# Side-chain swaps in a minibinder against a BON domain-containing protein

The target, from a BON domain-containing protein of Alcaligenaceae: MIRNKLSRAVVMGAAVLALGACAGDPTPRDTAQYTEDASINTNVQAAVVGVPGVHANNIQVTTYEGVVTLRGTVDNKLAAQNAIQAARQVAGVKKVNFDLQLAQR

The starting minibinder, 73 residues long: SDLLERFEEAKRRNDLPKELVEDFKEILEKEKDKIIDKEDFELDAQFIKNQVKDMEGAEELIEMMEEIKDELS

Computed backbone of the complex, before any changes:
Amino acid sequence: MIRNKLSRAVVMGAAVLALGACAGDPTPRDTAQYTEDASINTNVQAAVVGVPGVHANNIQVTTYEGVVTLRGTVDNKLAAQNAIQAARQVAGVKKVNFDLQLAQR
Amino acid sequence: SDLLERFEEAKRRNDLPKELVEDFKEILEKEKDKIIDKEDFELDAQFIKNQVKDMEGAEELIEMMEEIKDELS
């Protein structure tokens, strides 16, 4: 059981490297970081748009090296606070930056 | 605090909207009582900056918000 667990982890790492090689320049460091950031970004976007007062058309989520940035417009301050907290709870997020505005003046 | 005095002077020198005055006064009260959260303050600062971008006299308020931000860092 444990030996199979270690072997499968090594195989998954090798498969990622092979995919990078097929794309020309082998980028296991770039591919691993890019894939991690893309996964974080997808998860954060799903979590944030699920917050009451946040609308998918009005919010932009970007992720770079585990740092998430939330930009856009929310309905109220509580929605902003909940969105930021939701983003922080996503696995892999190291820091959350925000540049938010209220939809209603 | 020094910020409250500056705010009262800015309010006297300029015809600031009542809604803005109340919002900013609440922020200063929180800062004075040491109950201000850095994240909560940054949200308020972003909302106020956007609200006041077309107002005369707003530069002092923006400067005060930046000073509070630096204090919380």

The target's site joins helical residues (Lys77, Ala80, Gln81, Ile84, Arg88) to a strand (Phe98, Asp99, Leu100) and the loop after it (Gln101, Leu102). The starting binder meets this partly basic, partly hydrophobic surface mainly through its third helix.

Nothing was assayed: all structures and effects on binding are a model's predictions. Each design is built from and compared with the reference, the best design so far, initially the starting binder. Swaps always name binder residues.

## Design 1: E8D

What follows from shortening Glu8, in the first helix, to aspartate?

Prediction: Binding is about unchanged in the model. Neither acid keeps a steady contact with the target, so there is presumably little to gain or lose. The swap is not kept.

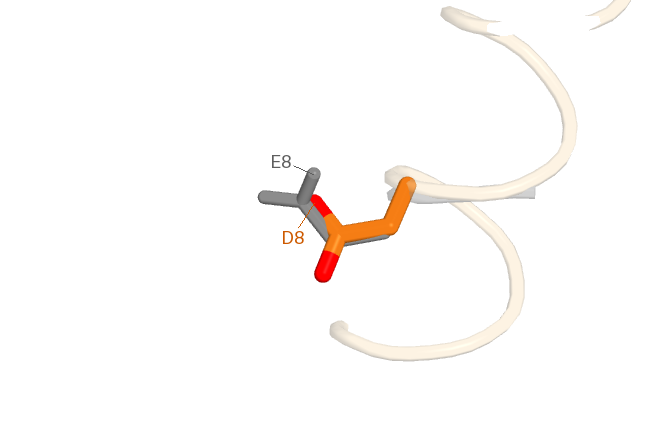
E8D, with the old binder overlaid on the new pose, the old side chain gray and the new orange; target residues, blue in close-ups, are too distant to appear. Each close-up shows one of several predicted models, with close polar atoms joined by dashes; the text follows the consensus of the predictions, so the two can differ.

## Design 2: Q46Y

How does tyrosine fare in place of Gln46, in the third helix?

Prediction: Modelled binding is reduced, and Gln46 stays. Its amide hydrogen-bonds to the backbone of the target's Phe98 and Leu100 while the side chain lies against Phe98 and Asp99. The variant's placement is uncertain, but a bulky phenol probably cannot reproduce this pairing with the strand.

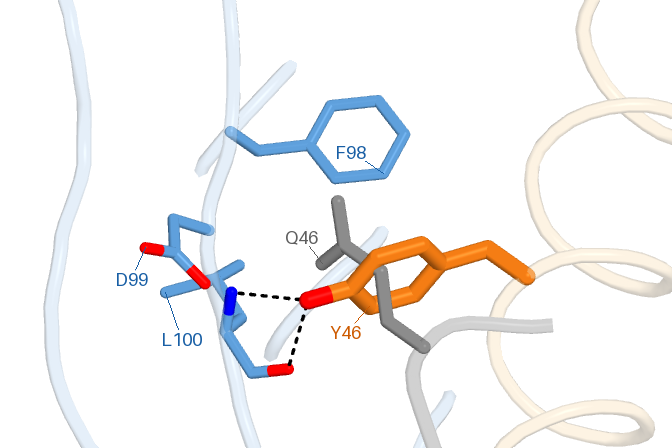
Q46Y beside the target's Phe98, Asp99 and Leu100.

## Design 3: Q46A

What if the same glutamine becomes alanine?

Prediction: This design also comes out behind in the model, which cannot place it reliably. Alanine's side chain forms no hydrogen bonds. With both a larger and a smaller residue losing, the amide itself seems to matter, and the reference keeps it.

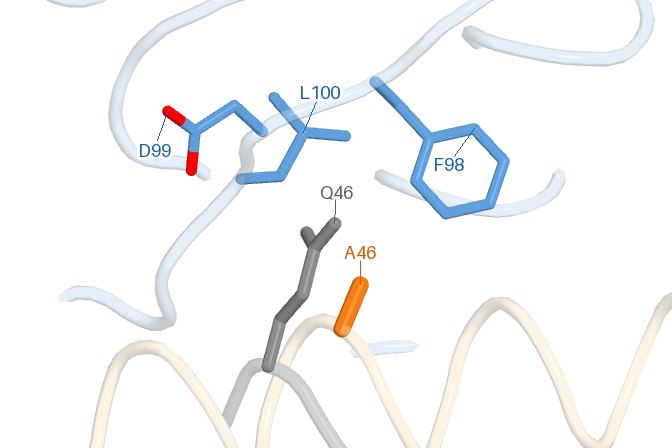
Q46A with the target's Phe98, Asp99 and Leu100.

## Design 4: L43Y

One helical turn earlier, what does tyrosine do in place of Leu43?

Prediction: The design is far less likely to bind, by the model, and is dropped. Leu43 nestles among the target's Ala80, Gln81, Ile84 and Phe98, between helix and strand. No trustworthy pose emerges for tyrosine, which may be too large for that space.

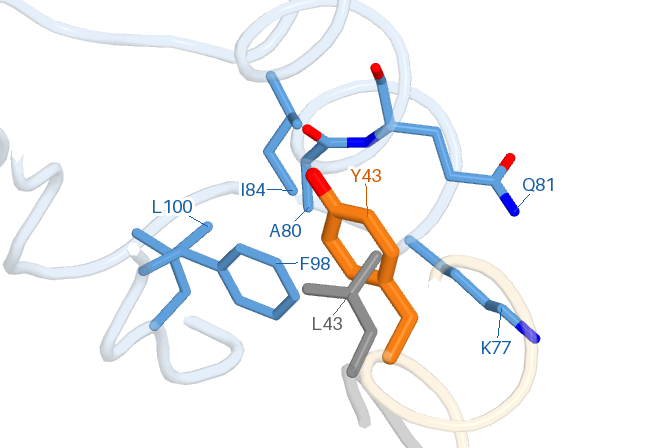
L43Y overlaid on the reference pose, among the target's Ala80, Gln81, Ile84 and Phe98.

## Design 5: K30L/F47L/N50D

Suppose Lys30, in the second helix, and Phe47, in the third, become leucines while Asn50 becomes aspartate. What results?

Prediction: Computed binding is greatly reduced, so the reference stands. Lys30 sat near the like-charged target Lys77; Phe47 touched the target's Lys77, Leu100, Gln101 and Leu102; and Asn50 rested against Gln101. Any relief of repulsion is apparently outweighed, but the new pose is uncertain and no single swap can be blamed.

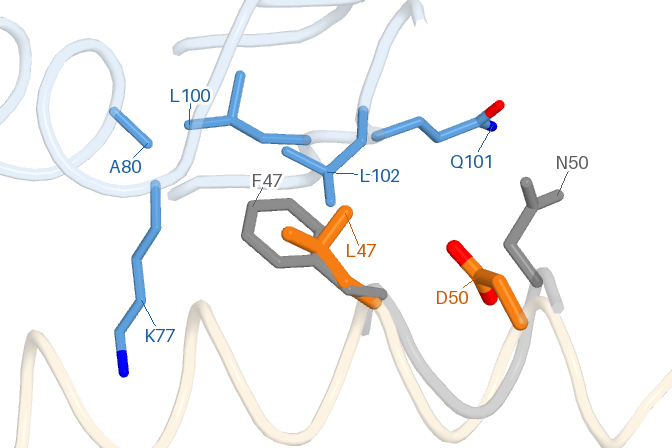
F47L and N50D overlaid on the reference pose, near the target's Lys77, Leu100, Gln101 and Leu102.

## Design 6: E42D

Does the length of the acid at position 42, in the third helix, matter?

Prediction: Expected binding is essentially unchanged, and Glu42 remains. Both acids lean on the target's Phe98, whose nonpolar ring probably has little preference between them.

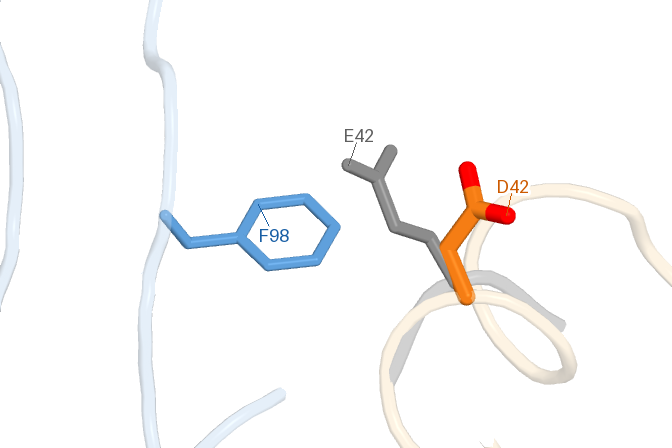
E42D next to the target's Phe98.

## Design 7: D40N

What happens when Asp40, in the third helix, becomes neutral asparagine?

Prediction: Modelled binding is greatly improved, and this design becomes the reference. Asp40 made a salt bridge to the target's Lys77 and a hydrogen bond to its Gln81; Asn40 only hydrogen-bonds to Lys77. The binder's Leu43 also gains contact with target Lys77 and loses Ile84. These contacts do not explain the gain, though removing a charge near the binder's Glu39 and Asp44 may ease repulsion among the acids.

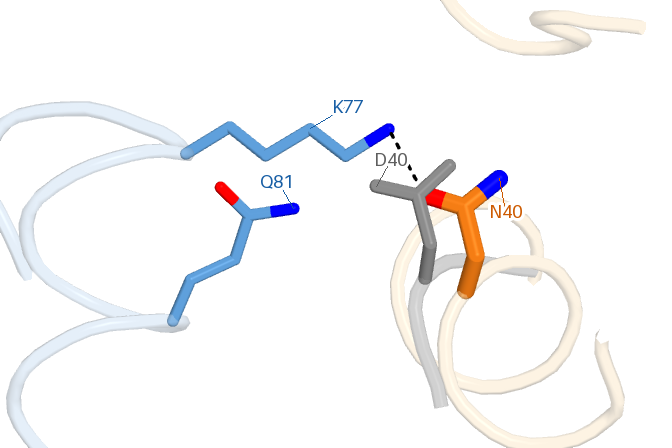
D40N with the target's Lys77 and Gln81.

## Design 8: E8D/N40D/F47L

How do aspartates at 8 and 40 combine with leucine at 47?

Prediction: They come out far behind in the model and are set aside. Asp8 stays clear of the target, and Leu47 keeps the partners of Phe47. Position 40 trades its hydrogen bond with target Lys77 for one with Gln81, while the binder's Leu43 shifts from Lys77 to Gln81 and Ile84. Undoing D40N is a plausible cause, though it is not isolated here.

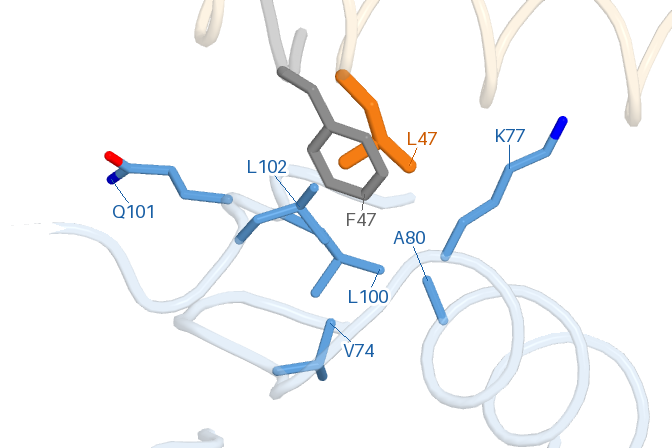
F47L amid the target's Lys77, Leu100, Gln101 and Leu102.

## Design 9: D44E

What is the effect of lengthening Asp44, in the third helix, while keeping its charge?

Prediction: Binding becomes much less likely, by the model, so Asp44 stays. It forms a salt bridge with the target's Lys77, whereas the glutamate variant cannot be positioned with confidence. The bridge seems to depend on reach as well as charge.

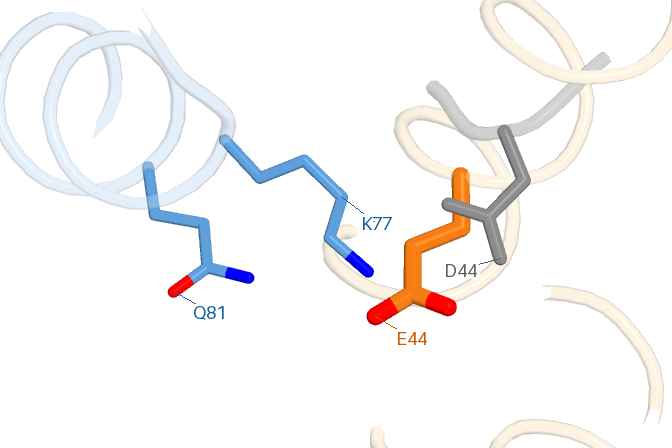
D44E near the target's Lys77 and Gln81.

## Design 10: L43A

What comes of trimming Leu43 to alanine?

Prediction: Computed binding falls sharply, and the leucine is retained. In the reference it touches the target's Lys77, Ala80 and Phe98. The variant has no dependable pose, but alanine probably leaves a gap where tyrosine was too bulky.

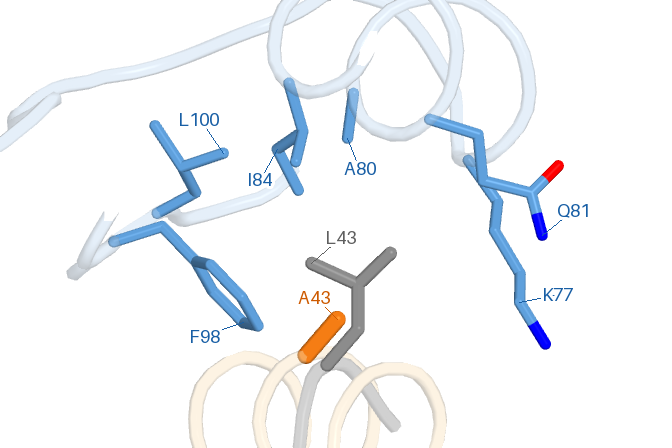
L43A overlaid on the reference pose, facing the target's Lys77, Ala80 and Phe98.

## Design 11: L43Q/N50Q/M64I

How does the binder do with glutamines at 43 and 50 and isoleucine at 64, in the fourth helix?

Prediction: It lands far behind in the model, with its placement unresolved, and the reference holds. Met64 had no lasting target contact, and Asn50 touched the target's Gln101. A polar amide in Leu43's largely hydrophobic seat is the likeliest problem, although the swaps cannot be separated.

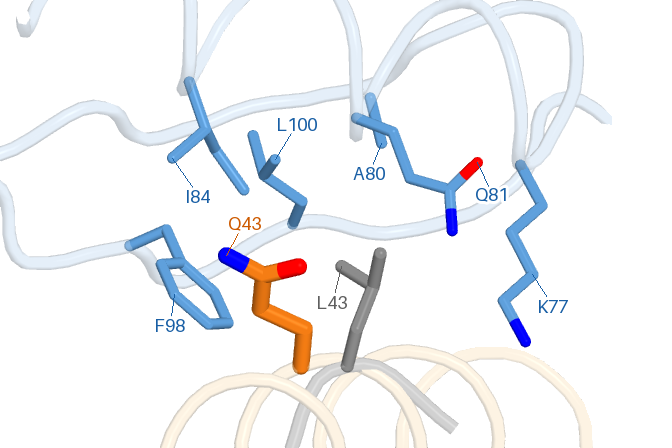
L43Q overlaid on the reference pose, with the target's Lys77, Ala80 and Phe98.

## Design 12: E42I/D44G/Q46L

What if Glu42, Asp44 and Gln46 give way to isoleucine, glycine and leucine?

Prediction: Expected binding is greatly reduced, and none of the swaps is kept. The variant, whose pose is uncertain, alters a contact with the target's Phe98 and lacks the groups that bonded to its Lys77 and strand backbone. Glycine may also loosen the helix. Any of these could contribute.

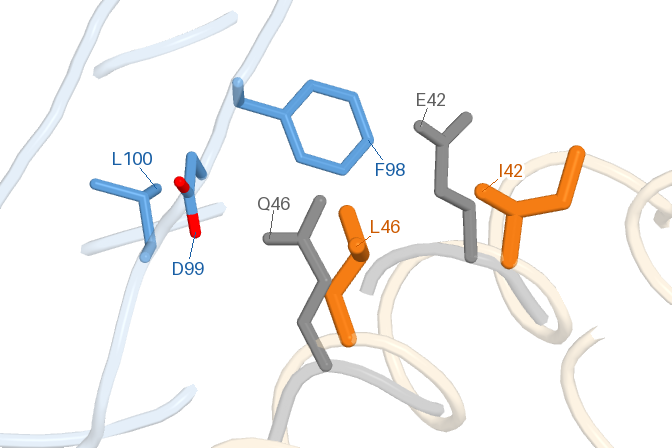
Q46L and E42I overlaid on the reference pose, along the target's Phe98, Asp99 and Leu100.

## Design 13: E8D/Q51E/K69L

What do aspartate at 8, glutamate at 51 in the third helix and leucine at 69 in the fourth do together?

Prediction: The design comes out ahead in the model and becomes the reference. None of these positions held a steady target contact before. Now Asp8 and Glu51 both form salt bridges with Arg105 in the target's loop, while Leu69 stays off the interface. The bridges plausibly outweigh the new closeness of the binder's Lys11 to that arginine, but the credit belongs to the set.

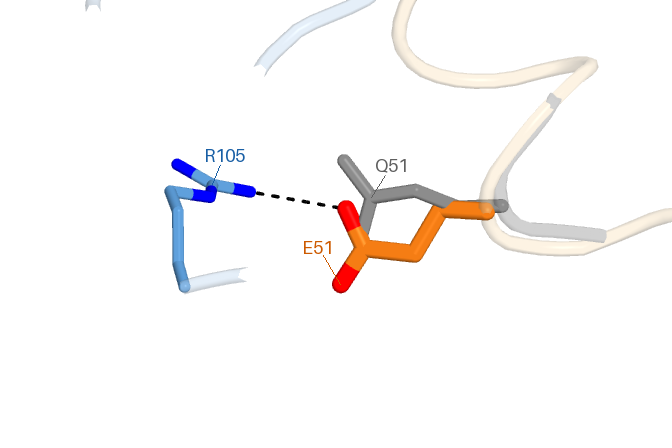
Q51E and the target's Arg105.

## Design 14: E42F

How does an aromatic ring compare with the acid at position 42?

Prediction: Modelled binding is improved, and Phe42 joins the reference. Like Glu42, it lies against the target's Phe98, and a ring probably suits that partner better than either acid did. The gain comes although the binder's Leu43 loses contact with target Leu100, and its Asn50 loses a hydrogen bond to target Gln101.

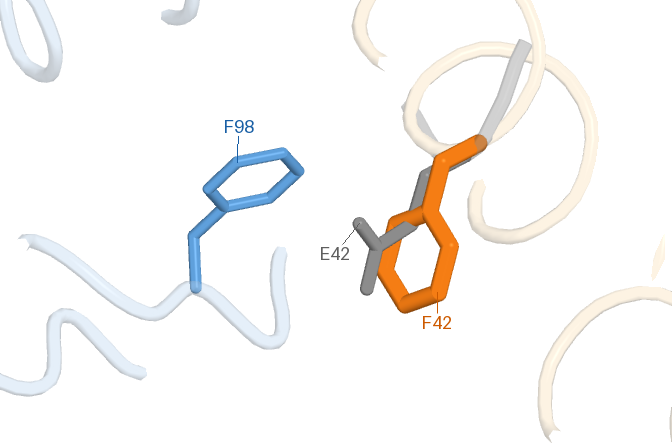
E42F beside the target's Phe98.

## Design 15: N40D

What does returning aspartate to position 40 do on its own?

Prediction: By the model, the design is far less likely to bind, so Asn40 stays. Its hydrogen bond to the target's Lys77 is replaced by a salt bridge there and a hydrogen bond to Gln81. As in design 7, the richer-looking contacts go with the poorer prediction; the cost of partly burying a charge is one possible reason.

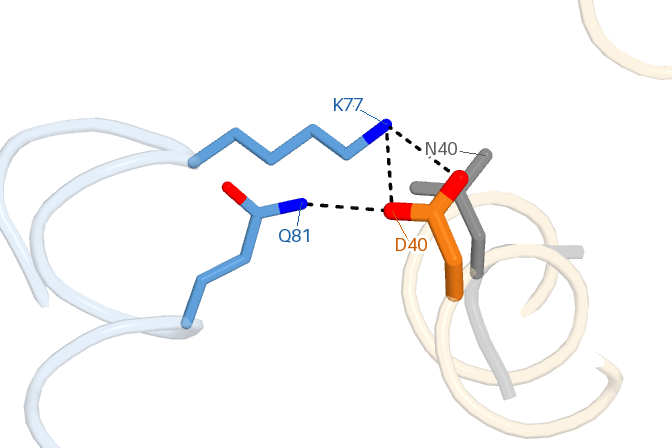
N40D with the target's Lys77 and Gln81.

## Design 16: D8Y

How does tyrosine serve in place of Asp8?

Prediction: Computed binding drops steeply, and the swap is discarded. The salt bridge to the target's Arg105 disappears, and the ring settles against its Leu102 instead. That nonpolar contact apparently does not repay the lost charge pair.

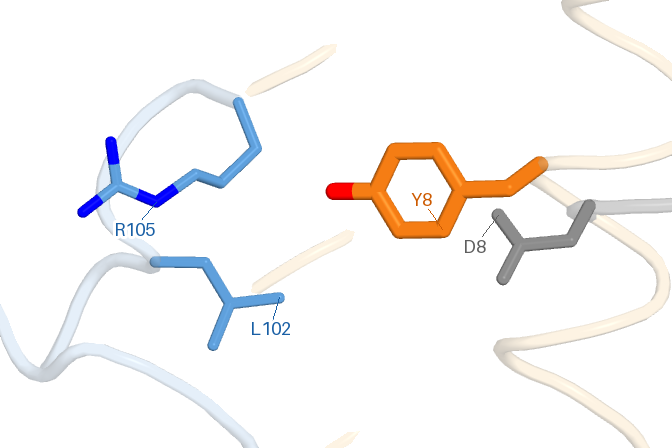
D8Y near the target's Leu102 and Arg105.

## Design 17: D8E

And if position 8 returns to glutamate?

Prediction: This design falls far behind in the model, leaving Asp8 in place. Despite the same charge, Glu8 loses the bridge to the target's Arg105 and finds no steady partner. The two acids were equivalent in design 1, so aspartate's value seems to depend on later swaps, perhaps Glu51 holding the same arginine.

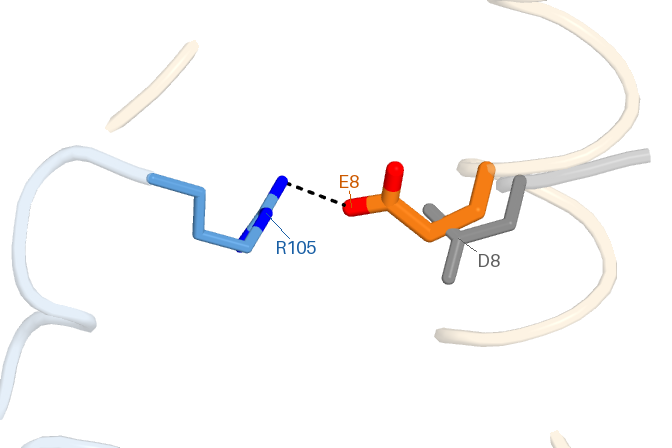
D8E and the target's Arg105.

## Design 18: F47L

What happens when Phe47 alone becomes leucine?

Prediction: Expected binding is improved, making this the reference. Leu47 touches the same target residues: Lys77, Leu100, Gln101 and Leu102. Elsewhere, the binder's Leu4 reaches target Lys77 and its Lys53 hydrogen-bonds to target Gln101, while its Glu39 leaves target Phe98. The smaller side chain may let the binder settle differently. The losses in designs 5 and 8 thus probably arose from the accompanying swaps or the different background.

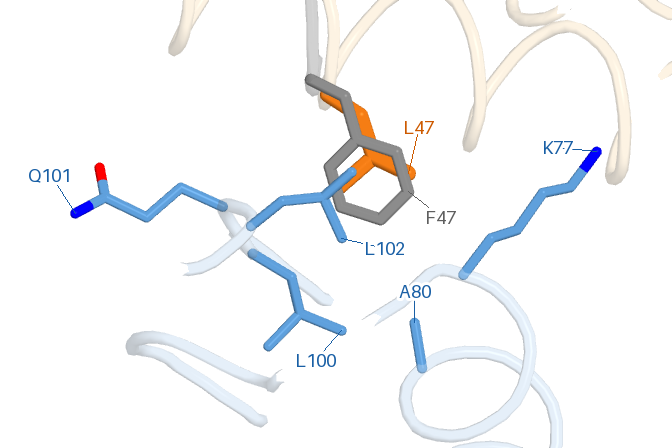
F47L among the target's Lys77, Ala80, Leu100, Gln101 and Leu102.

## E8D/D40N/E42F/F47L/Q51E/K69L together

Design 18 is the best overall, far ahead of the start in the prediction and with a confidently modelled interface.

Its sequence: SDLLERFDEAKRRNDLPKELVEDFKEILEKEKDKIIDKENFFLDAQLIKNEVKDMEGAEELIEMMEEILDELS

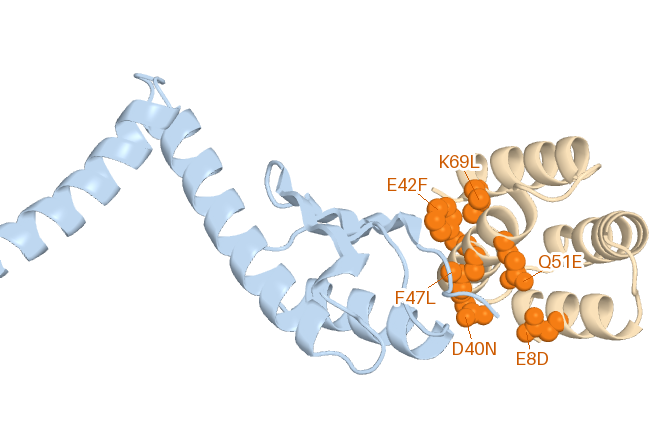
The final complex, with the target pale blue, the binder pale orange and side chains that differ from the start as orange spheres.

## What this target wants from a binder

The predictions favor a binder helix with a hydrophobic center: Phe42 against the target's Phe98, Leu43 between its helix and strand, and Leu47 beside its Leu100 and Leu102. Alongside these, the binder's Gln46 supplies an amide for the strand backbone.

Around that center, the model prefers closely fitted polar partners. The target's Lys77 takes the binder's neutral Asn40 and short, acidic Asp44, and its Arg105 takes Asp8 and Glu51. The binder's Glu39 also pairs with target Arg88, and its Asn50 hydrogen-bonds to the strand, though neither was swapped alone.

The predictions argue against tyrosine or alanine at binder positions 43 and 46, aspartate at 40, glutamate at 44 and, once the target's Arg105 is engaged, glutamate or tyrosine at 8. On this surface, a side chain's length and fit appear to matter as much as its charge.